# Reading a minibinder's interface with a thioester dehydrase

The target is a thioester dehydrase from Agarivorans, or possibly one domain of it.

Target sequence: MKDFGRPGVELVQQTNGTFTLSLNIASELPCLQGHFPNLPVVPGVAQLHWAVEFAASYLGVSNEVSALEVLKYQHVMQPERSIQLSLRFDEKKSKLYFNYFDEDNKYSSGRVVLGAVDV

The site combines largely nonpolar helix and strand surfaces with several loops and both ends of the chain. The binder is a 93-residue miniprotein that faces it with a β-sheet and adjoining loops.

Starting binder: MKEFKENLIKLSNGEFKVFLYEDESGKYYGIVRVKKEYAKKYYDKLKKLLKENGFIFYVIKRKDTVEFLFFGNFTKEEALEMVELLKKLVEEN

Here is the predicted structure of the unmutated complex.
């Protein structure tokens, strides 16, 4: 299966429409297994996928993506670290803003347009 | 982001293209870029194929194309196998 696995998650703050989640990204997750065990890296697409799925769960928004905007991966994210994810949805524009960070680093961010594409 | 393009599918009338990319973690993701005039022809078929093979995907609308961005925890070999399935899909239609 092509499953990344799912981090442990706890909602730690909800202020001004922004949800801040604390994540536990275990080194045992499927996306971290491979032939290079000495330098596990959390895949950027996993970070994107988790942001969308947690937004659906916590903000009640769609998990269908129609556009990806301003995706940035600024620092390599490793497992077994305390990582926070902030999520904010702009209802007027149907855009999800996500940011992964800790006290020292900003790991990634992006703006995701939510809603199904009509073909 | 390291660009990796393999098995670019060329159809008799250029209906879609496949692109593969490698991210910093060594994982792969791909795009099936379909011309808008062929999107309806392939929409359900591509969704079914991607779902049946365990891929996560987003359907992104562009100006002249519809893109199926597919990803997941898969190897280069699995990505190449998907490209071959996509080629067969074109040949069957």
């Amino acid at each position: 299966m092509k499953d990344f696995g799912r981090p442990g998650v706890e909602l730690v703050q909800q202020t001004n429409g922004t949800f801040t989640l604390s994540l536990n990204i275990a080194s045992e997750l499927p996306c971290l297994q491979g032939h290079f065990p000495n330098l596990p890296v959390v895949p950027g697409v996993a970070q994107l996928h988790w942001a969308v799925e947690f937004a659906a769960s916590y903000l009640g928004v769609s998990n269908e993506v129609s556009a990806l905007e301003v995706l940035k991966y600024q620092h390599v994210m490793q497992p077994e670290r305390s990582i926070q994810l902030s999520l904010r949805f702009d209802e007027k524009k149907s855009k999800l803003y996500f940011n992964y960070f800790d006290e020292d680093n900003k790991y990634s961010s992006g703006r995701v347009v939510l809603g199904a594409v009509d073909v | 982001m390291k660009e990796f393009k393999e098995n670019l599918i060329k159809l008799s009338n250029g209906e879609f293209k496949v692109f593969l990319y490698e991210d910093e973690s060594g994982k792969y993701y791909g795009i099936v870029r379909v011309k808008k005039e062929y999107a309806k022809k392939y929409y359900d078929k591509l969704k079914k194929l991607l779902k049946e093979n365990g891929f996560i995907f987003y359907v992104i609308k562009r100006k002249d194309t519809v893109e199926f961005l597919f990803f997941g925890n898969f190897t280069k070999e699995e990505a190449l196998e998907m490209v071959e399935l996509l080629k067969k899909l074109v040949e069957e239609n």

All structures and binding changes here are computed predictions, not experimental observations. Each design is compared with the parent sequence, meaning the best so far, and every substitution is in the binder.

## 1. N73P

Q: Is N73P harmful or helpful?

A: Very harmful, the prediction says. Asn73, in a binder loop, packs against the target's Lys2 and Phe4, pairs backbones with Lys2, and hydrogen-bonds to the backbone of Pro30. Proline lacks both a backbone NH and a polar side chain, which may explain why the variant finds no reliable placement. The parent sequence stays.

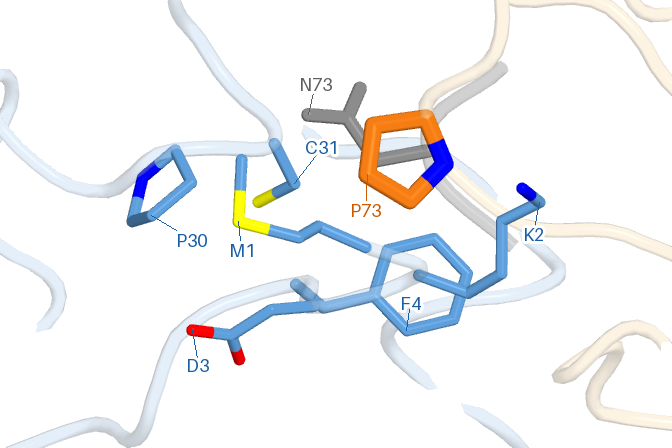
N73P near the target's Lys2, Phe4 and Pro30, with the old side chain gray, the new one orange and target residues blue. In every panel, a dashed line is a polar contact in that particular model; the text goes by what most predictions agree on, which may be fewer bonds.

## 2. I56V and G72F

Q: What's the predicted effect of I56V with G72F?

A: Negative, and strongly so. The binder's strand residue Ile56 rests on the target's Phe4 and His49, while its loop residue Gly72 only grazes Lys2 and Phe4. Valine could leave a gap and phenylalanine could crowd the loop, but the complex is too uncertain to show either. Neither is kept.

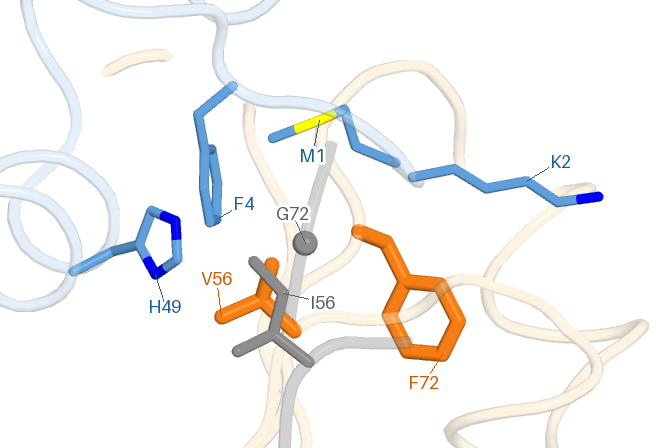
I56V and G72F with the target's Lys2, Phe4 and His49.

## 3. L69I and N73G

Q: Is the L69I/N73G variant predicted to bind more strongly?

A: No, it appears to bind far more weakly, with no dependable binding mode. The binder's Leu69, on a strand, merely brushes the target's Leu68. Glycine at 73 keeps a backbone NH but gives up the amide that reaches the target's Pro30. Losing that amide would fit the proline result too, though L69I may contribute. Both are dropped.

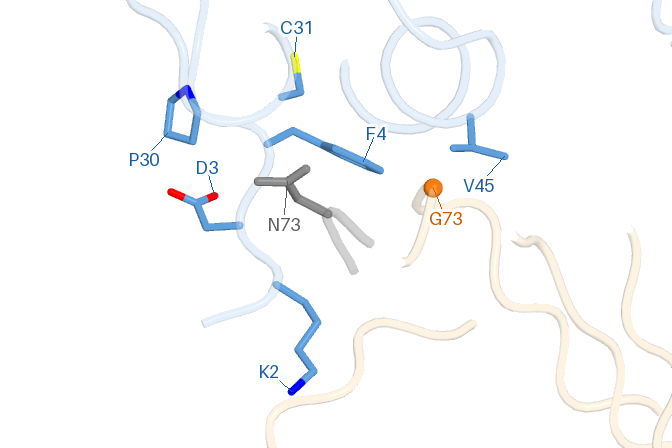
N73G, laid onto the parent's pose, near the target's Lys2, Phe4 and Pro30.

## 4. Y58L and V59L

Q: Pick the word for the modelled binding of Y58L/V59L: stronger or weaker?

A: Much weaker. These neighbors on the binder's edge of the interface share a strand, with Tyr58 against the target's Leu48 and Val65, and Val59 against its Val117. Leucine is nonpolar too, but lacks tyrosine's flat ring and valine's strand-favoring branch. Shape probably matters, though no trustworthy complex emerges to say where. The parent sequence stands.

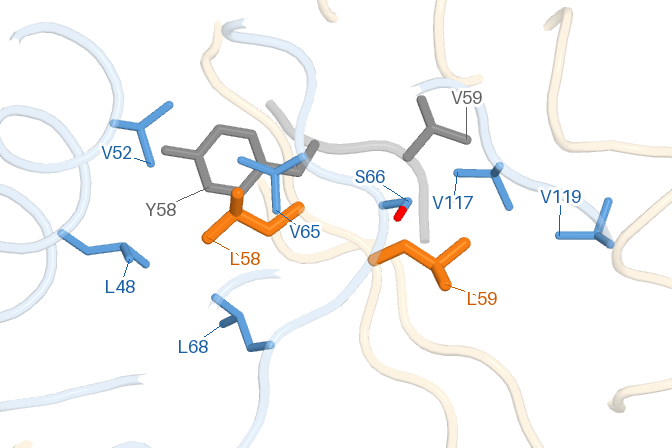
Y58L and V59L with the target's Leu48, Val65 and Val117.

## 5. N53D and F74D

Q: Do N53D and F74D improve complementarity with the target?

A: No, predicted binding worsens sharply. The binder's helix residue Asn53 hydrogen-bonds through backbone to the target's Lys2, and its loop residue Phe74 packs on that same lysine. Aspartates might seem natural partners for a positive charge, yet the variant has no convincing placement. Perhaps the ring's packing matters more, but the substitutions are not separated. Both are discarded.

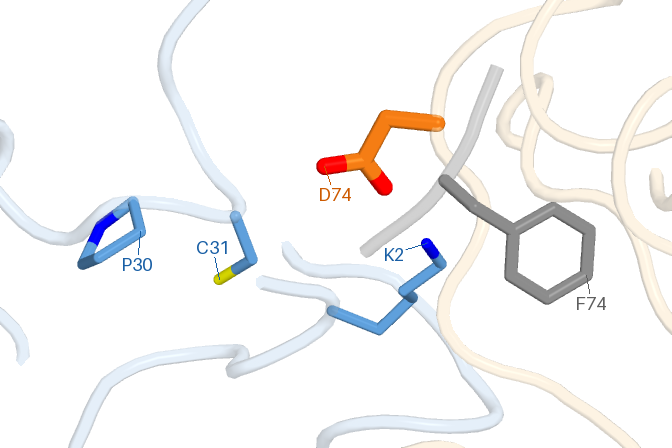
F74D, laid onto the parent's pose, near the target's Lys2, Pro30 and Cys31.

## 6. G54A and E78H

Q: Are G54A and E78H harmful or helpful?

A: Neither, going by the prediction. In a binder loop, Gly54 hardly reaches the target's Met1 and Lys2, whereas alanine packs on Lys2. On a binder helix, Glu78 forms a salt bridge with Lys2, whereas histidine makes no lasting contact. Either the bridge is dispensable or the added methyl offsets its loss. The parent sequence is unchanged.

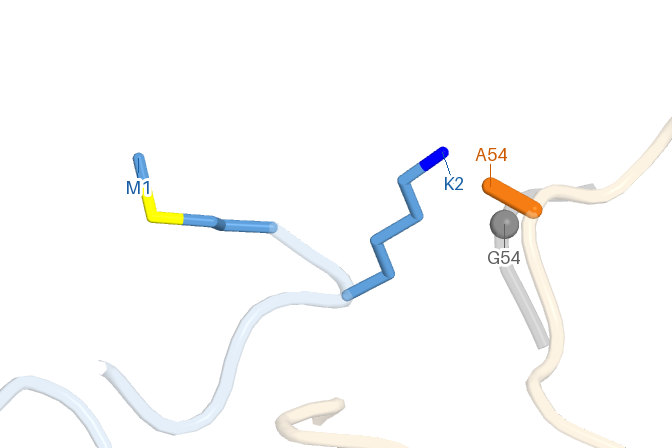
G54A beside the target's Met1 and Lys2.

## 7. K27E and E78L

Q: What's the computed effect of K27E with E78L?

A: Negative, by a wide margin. The binder's strand residue Lys27 lies against the target's Cys31 and Pro43, and the shorter, acidic glutamate retains only Pro43. Leu78 swaps the salt bridge to the target's Lys2 for packing. Elsewhere, the binder's Val66 leaves Val119, and its Asn73 loses the backbone pairing with Lys2. Since design 6 tolerates losing the bridge, suspicion falls on K27E, although leucine is not cleared. Neither carries forward.

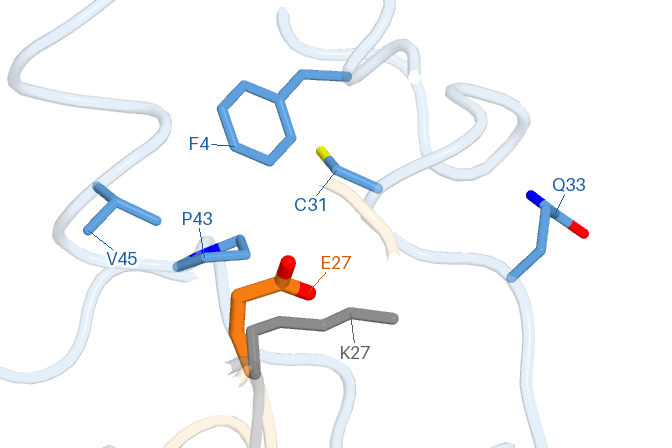
K27E near the target's Cys31, Gln33 and Pro43.

## 8. Y43L and F71R

Q: Is the Y43L/F71R variant expected to bind more strongly?

A: No, it appears to bind far more weakly. The binder's helix residue Tyr43 touches the target's terminal Val119, and its strand residue Phe71 sits against Phe4, Val45 and His49. Arginine would bring a charge into that mostly nonpolar patch, and leucine removes the ring at 43. Either could explain the lack of a credible complex, and both are left behind.

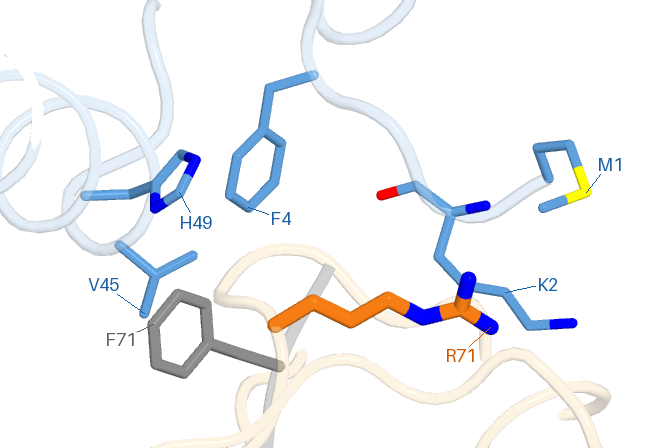
F71R, laid onto the parent's pose, with the target's Phe4, Val45 and His49.

## 9. F74Y

Q: Stronger or weaker: which describes the predicted binding of F74Y?

A: Weaker, drastically. Only a hydroxyl is added to the binder ring that packs on the target's Lys2, yet the placement becomes unreliable. The contacts don't explain so large an effect. Aspartate and tyrosine both add polarity here, so the position may need a purely nonpolar group. Phe74 stays.

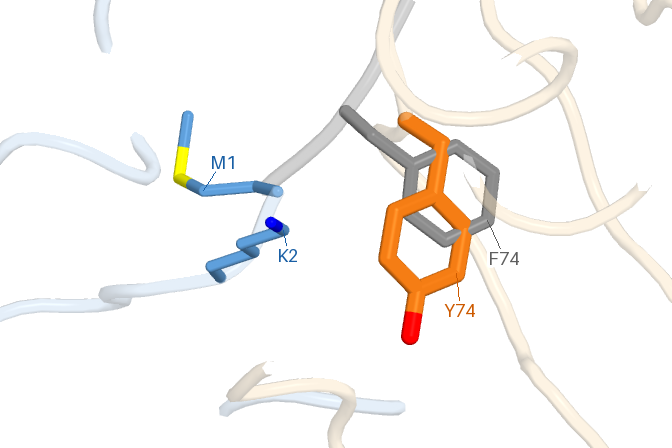
F74Y beside the target's Met1 and Lys2.

## 10. F71H

Q: Does F71H improve complementarity at the interface?

A: No, modelled binding worsens greatly, leaving no well-defined complex. Histidine still offers a ring to the target's Phe4, Val45 and His49, but a smaller, more polar one. This substitution comes alone, and it agrees with the arginine design in suggesting that the patch needs hydrophobic bulk. Phe71 stays.

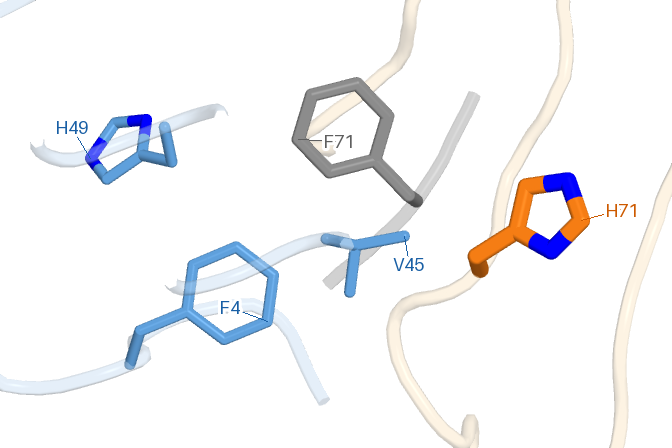
F71H with the target's Phe4, Val45 and His49.

## 11. E3N and F57V

Q: Are E3N and F57V harmful or helpful?

A: Helpful, according to the prediction. Neither the binder's loop position 3 nor its strand position 57 holds a steady target contact, before or after, so contacts don't explain the gain. Valine might settle the strand that carries Ile56 and Tyr58, or removing the charge at 3 might help. Both enter the parent sequence.

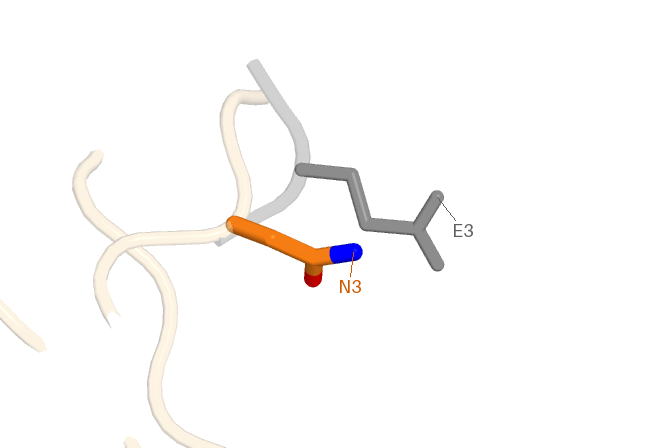
E3N, with no target residue near enough to be drawn.

## 12. D23E

Q: What's the predicted effect of D23E?

A: Positive. The binder's Asp23, on a strand, only skims the target's Pro43, Gly44 and Val45. Glutamate packs on Pro43 and hydrogen-bonds to the backbone of Gly44 and Val45. The extra methylene probably brings the carboxylate within reach of the NH groups at the start of this helix, a favorable place for negative charge. The binder's Tyr29 also gains packing on Val45, while its Ala39 loses Val119. D23E joins the parent sequence.

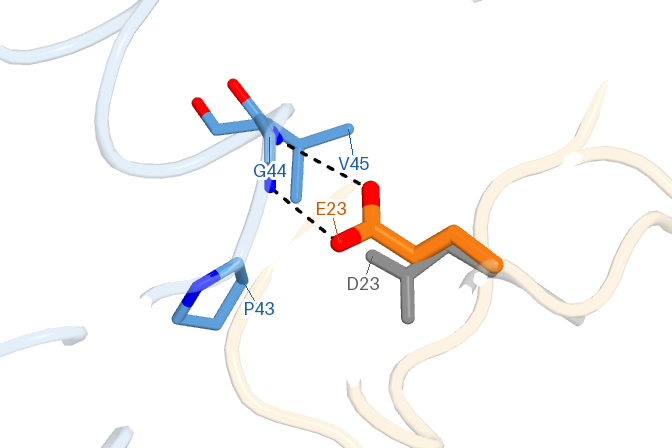
D23E with the target's Pro43, Gly44 and Val45.

## 13. K2E and Y43F

Q: Is the K2E/Y43F variant predicted to bind more strongly?

A: No, it appears comparable. The binder's own position 2, in a loop, makes no steady target contact with either charge. Phe43 packs on the target's Val119 just as tyrosine does, suggesting that the hydroxyl adds little. Neither substitution is adopted.

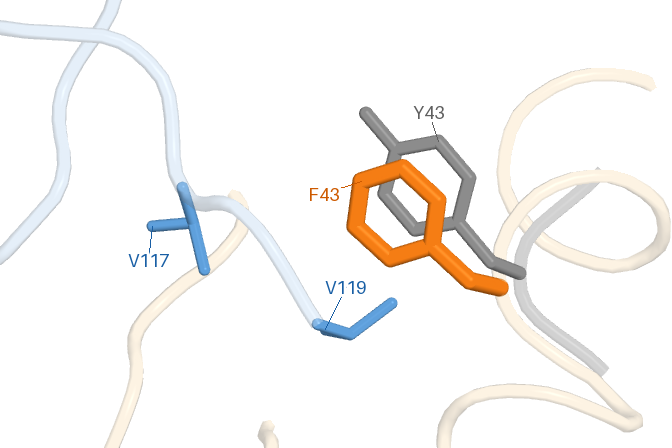
Y43F near the target's Val117 and Val119.

## 14. K61P

Q: Pick the word for the computed binding of K61P: stronger or weaker?

A: Neither; about equal. In the current parent sequence, the binder's strand residue Lys61 pairs backbones with the target's Ser66 and hydrogen-bonds to the backbone of Asp118. Proline gives up those bonds but packs on Val117, and the binder's Tyr58 picks up Leu68. The new packing may balance the loss. Lys61 remains.

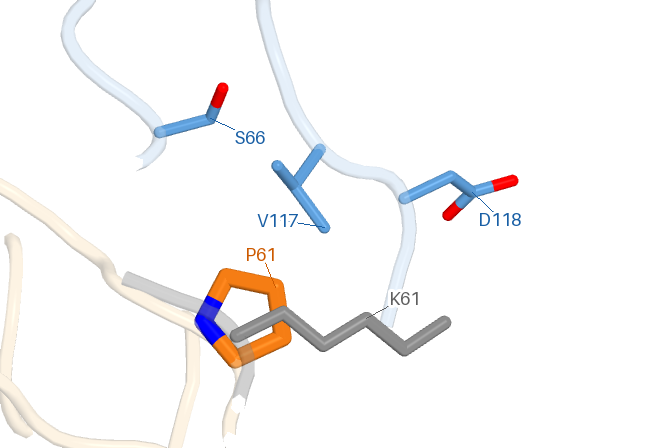
K61P with the target's Ser66, Val117 and Asp118.

## 15. I56H and R62M

Q: Do I56H and R62M improve complementarity with the target?

A: No, predicted binding worsens. Histidine at binder position 56 keeps the target's His49 but loses Phe4, plausibly because a polar ring fits there less well than isoleucine. The binder's loop residue Arg62 grazes Leu68, and methionine makes no stable contact. The binder's Asn73 also stops packing on Lys2 and Cys31, despite new contacts from its Met1, Lys27 and Asn53. Blame cannot be assigned, and both are dropped.

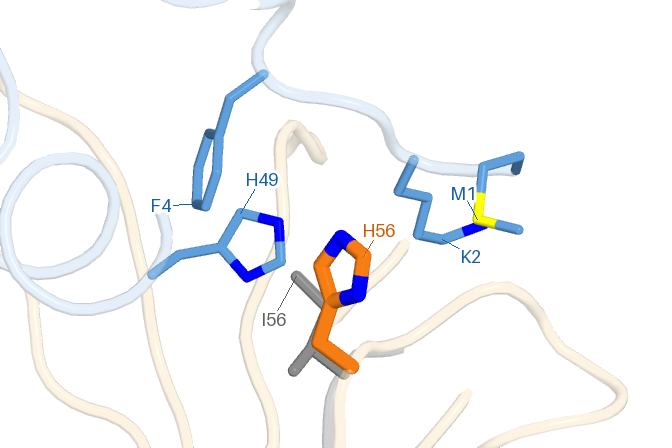
I56H near the target's Phe4 and His49.

## 16. S25N and R62I

Q: Are S25N and R62I harmful or helpful?

A: Harmful, as modelled. The binder's small loop residue Ser25 fits against the target's Val41 and Pro43, while the larger asparagine keeps only Pro43. Ile62 makes no steady contact. The binder's Gly54 and Phe55 gain contacts with the target's Lys2, but its Asn73 again loses packing on Lys2 and Cys31. Designs 15 and 16 both replace Arg62, so it may matter indirectly, though neither isolates it. The parent sequence stays.

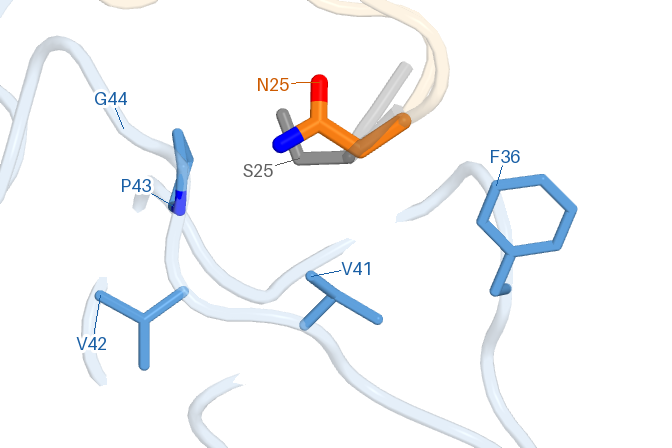
S25N near the target's Val41 and Pro43.

## What the target asks of a binder

The best design is design 12, carrying E3N, D23E and F57V. It is predicted to bind better than the start, through a confidently modelled interface.

Final binder: MKNFKENLIKLSNGEFKVFLYEEESGKYYGIVRVKKEYAKKYYDKLKKLLKENGFIVYVIKRKDTVEFLFFGNFTKEEALEMVELLKKLVEEN

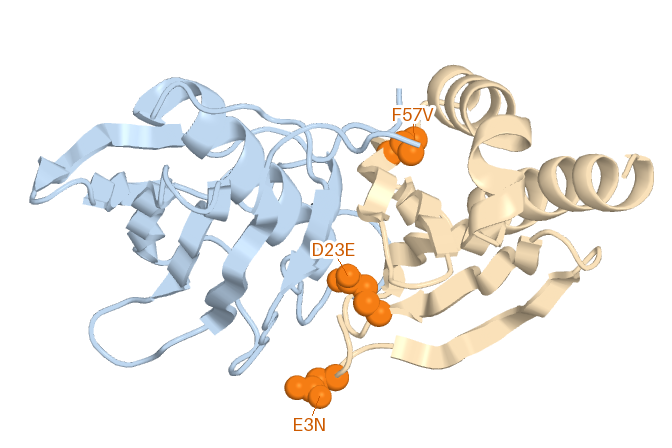
The final complex, with the target pale blue, the binder pale orange and side chains that differ from the start as orange spheres.

The predictions favor a hydrophobic center, with the binder's Phe71 on the target's Phe4 and Val45, and its Ile56 on Phe4 and His49. Alongside, the binder's Tyr58, Val59 and Ile60 cover the target's Leu48, Val65 to Leu68, and Val117. At the target's N-terminus, they favor the binder's Asn73 for hydrogen bonding and Phe74 for nonpolar packing.

Around the target's Pro43, they favor a glutamate at binder position 23, long enough to reach the backbone of Gly44 and Val45. Small Ser25 and long Lys27 also look worth keeping, as does Arg62, though that evidence comes from paired substitutions. Asn3 and Val57 are favored as a pair, and binder positions 2 and 61 appear more forgiving.

The predictions argue against polar replacements at binder positions 71 and 74, against losing the asparagine at 73, and against assuming that an acid placed near the target's Lys2 will help.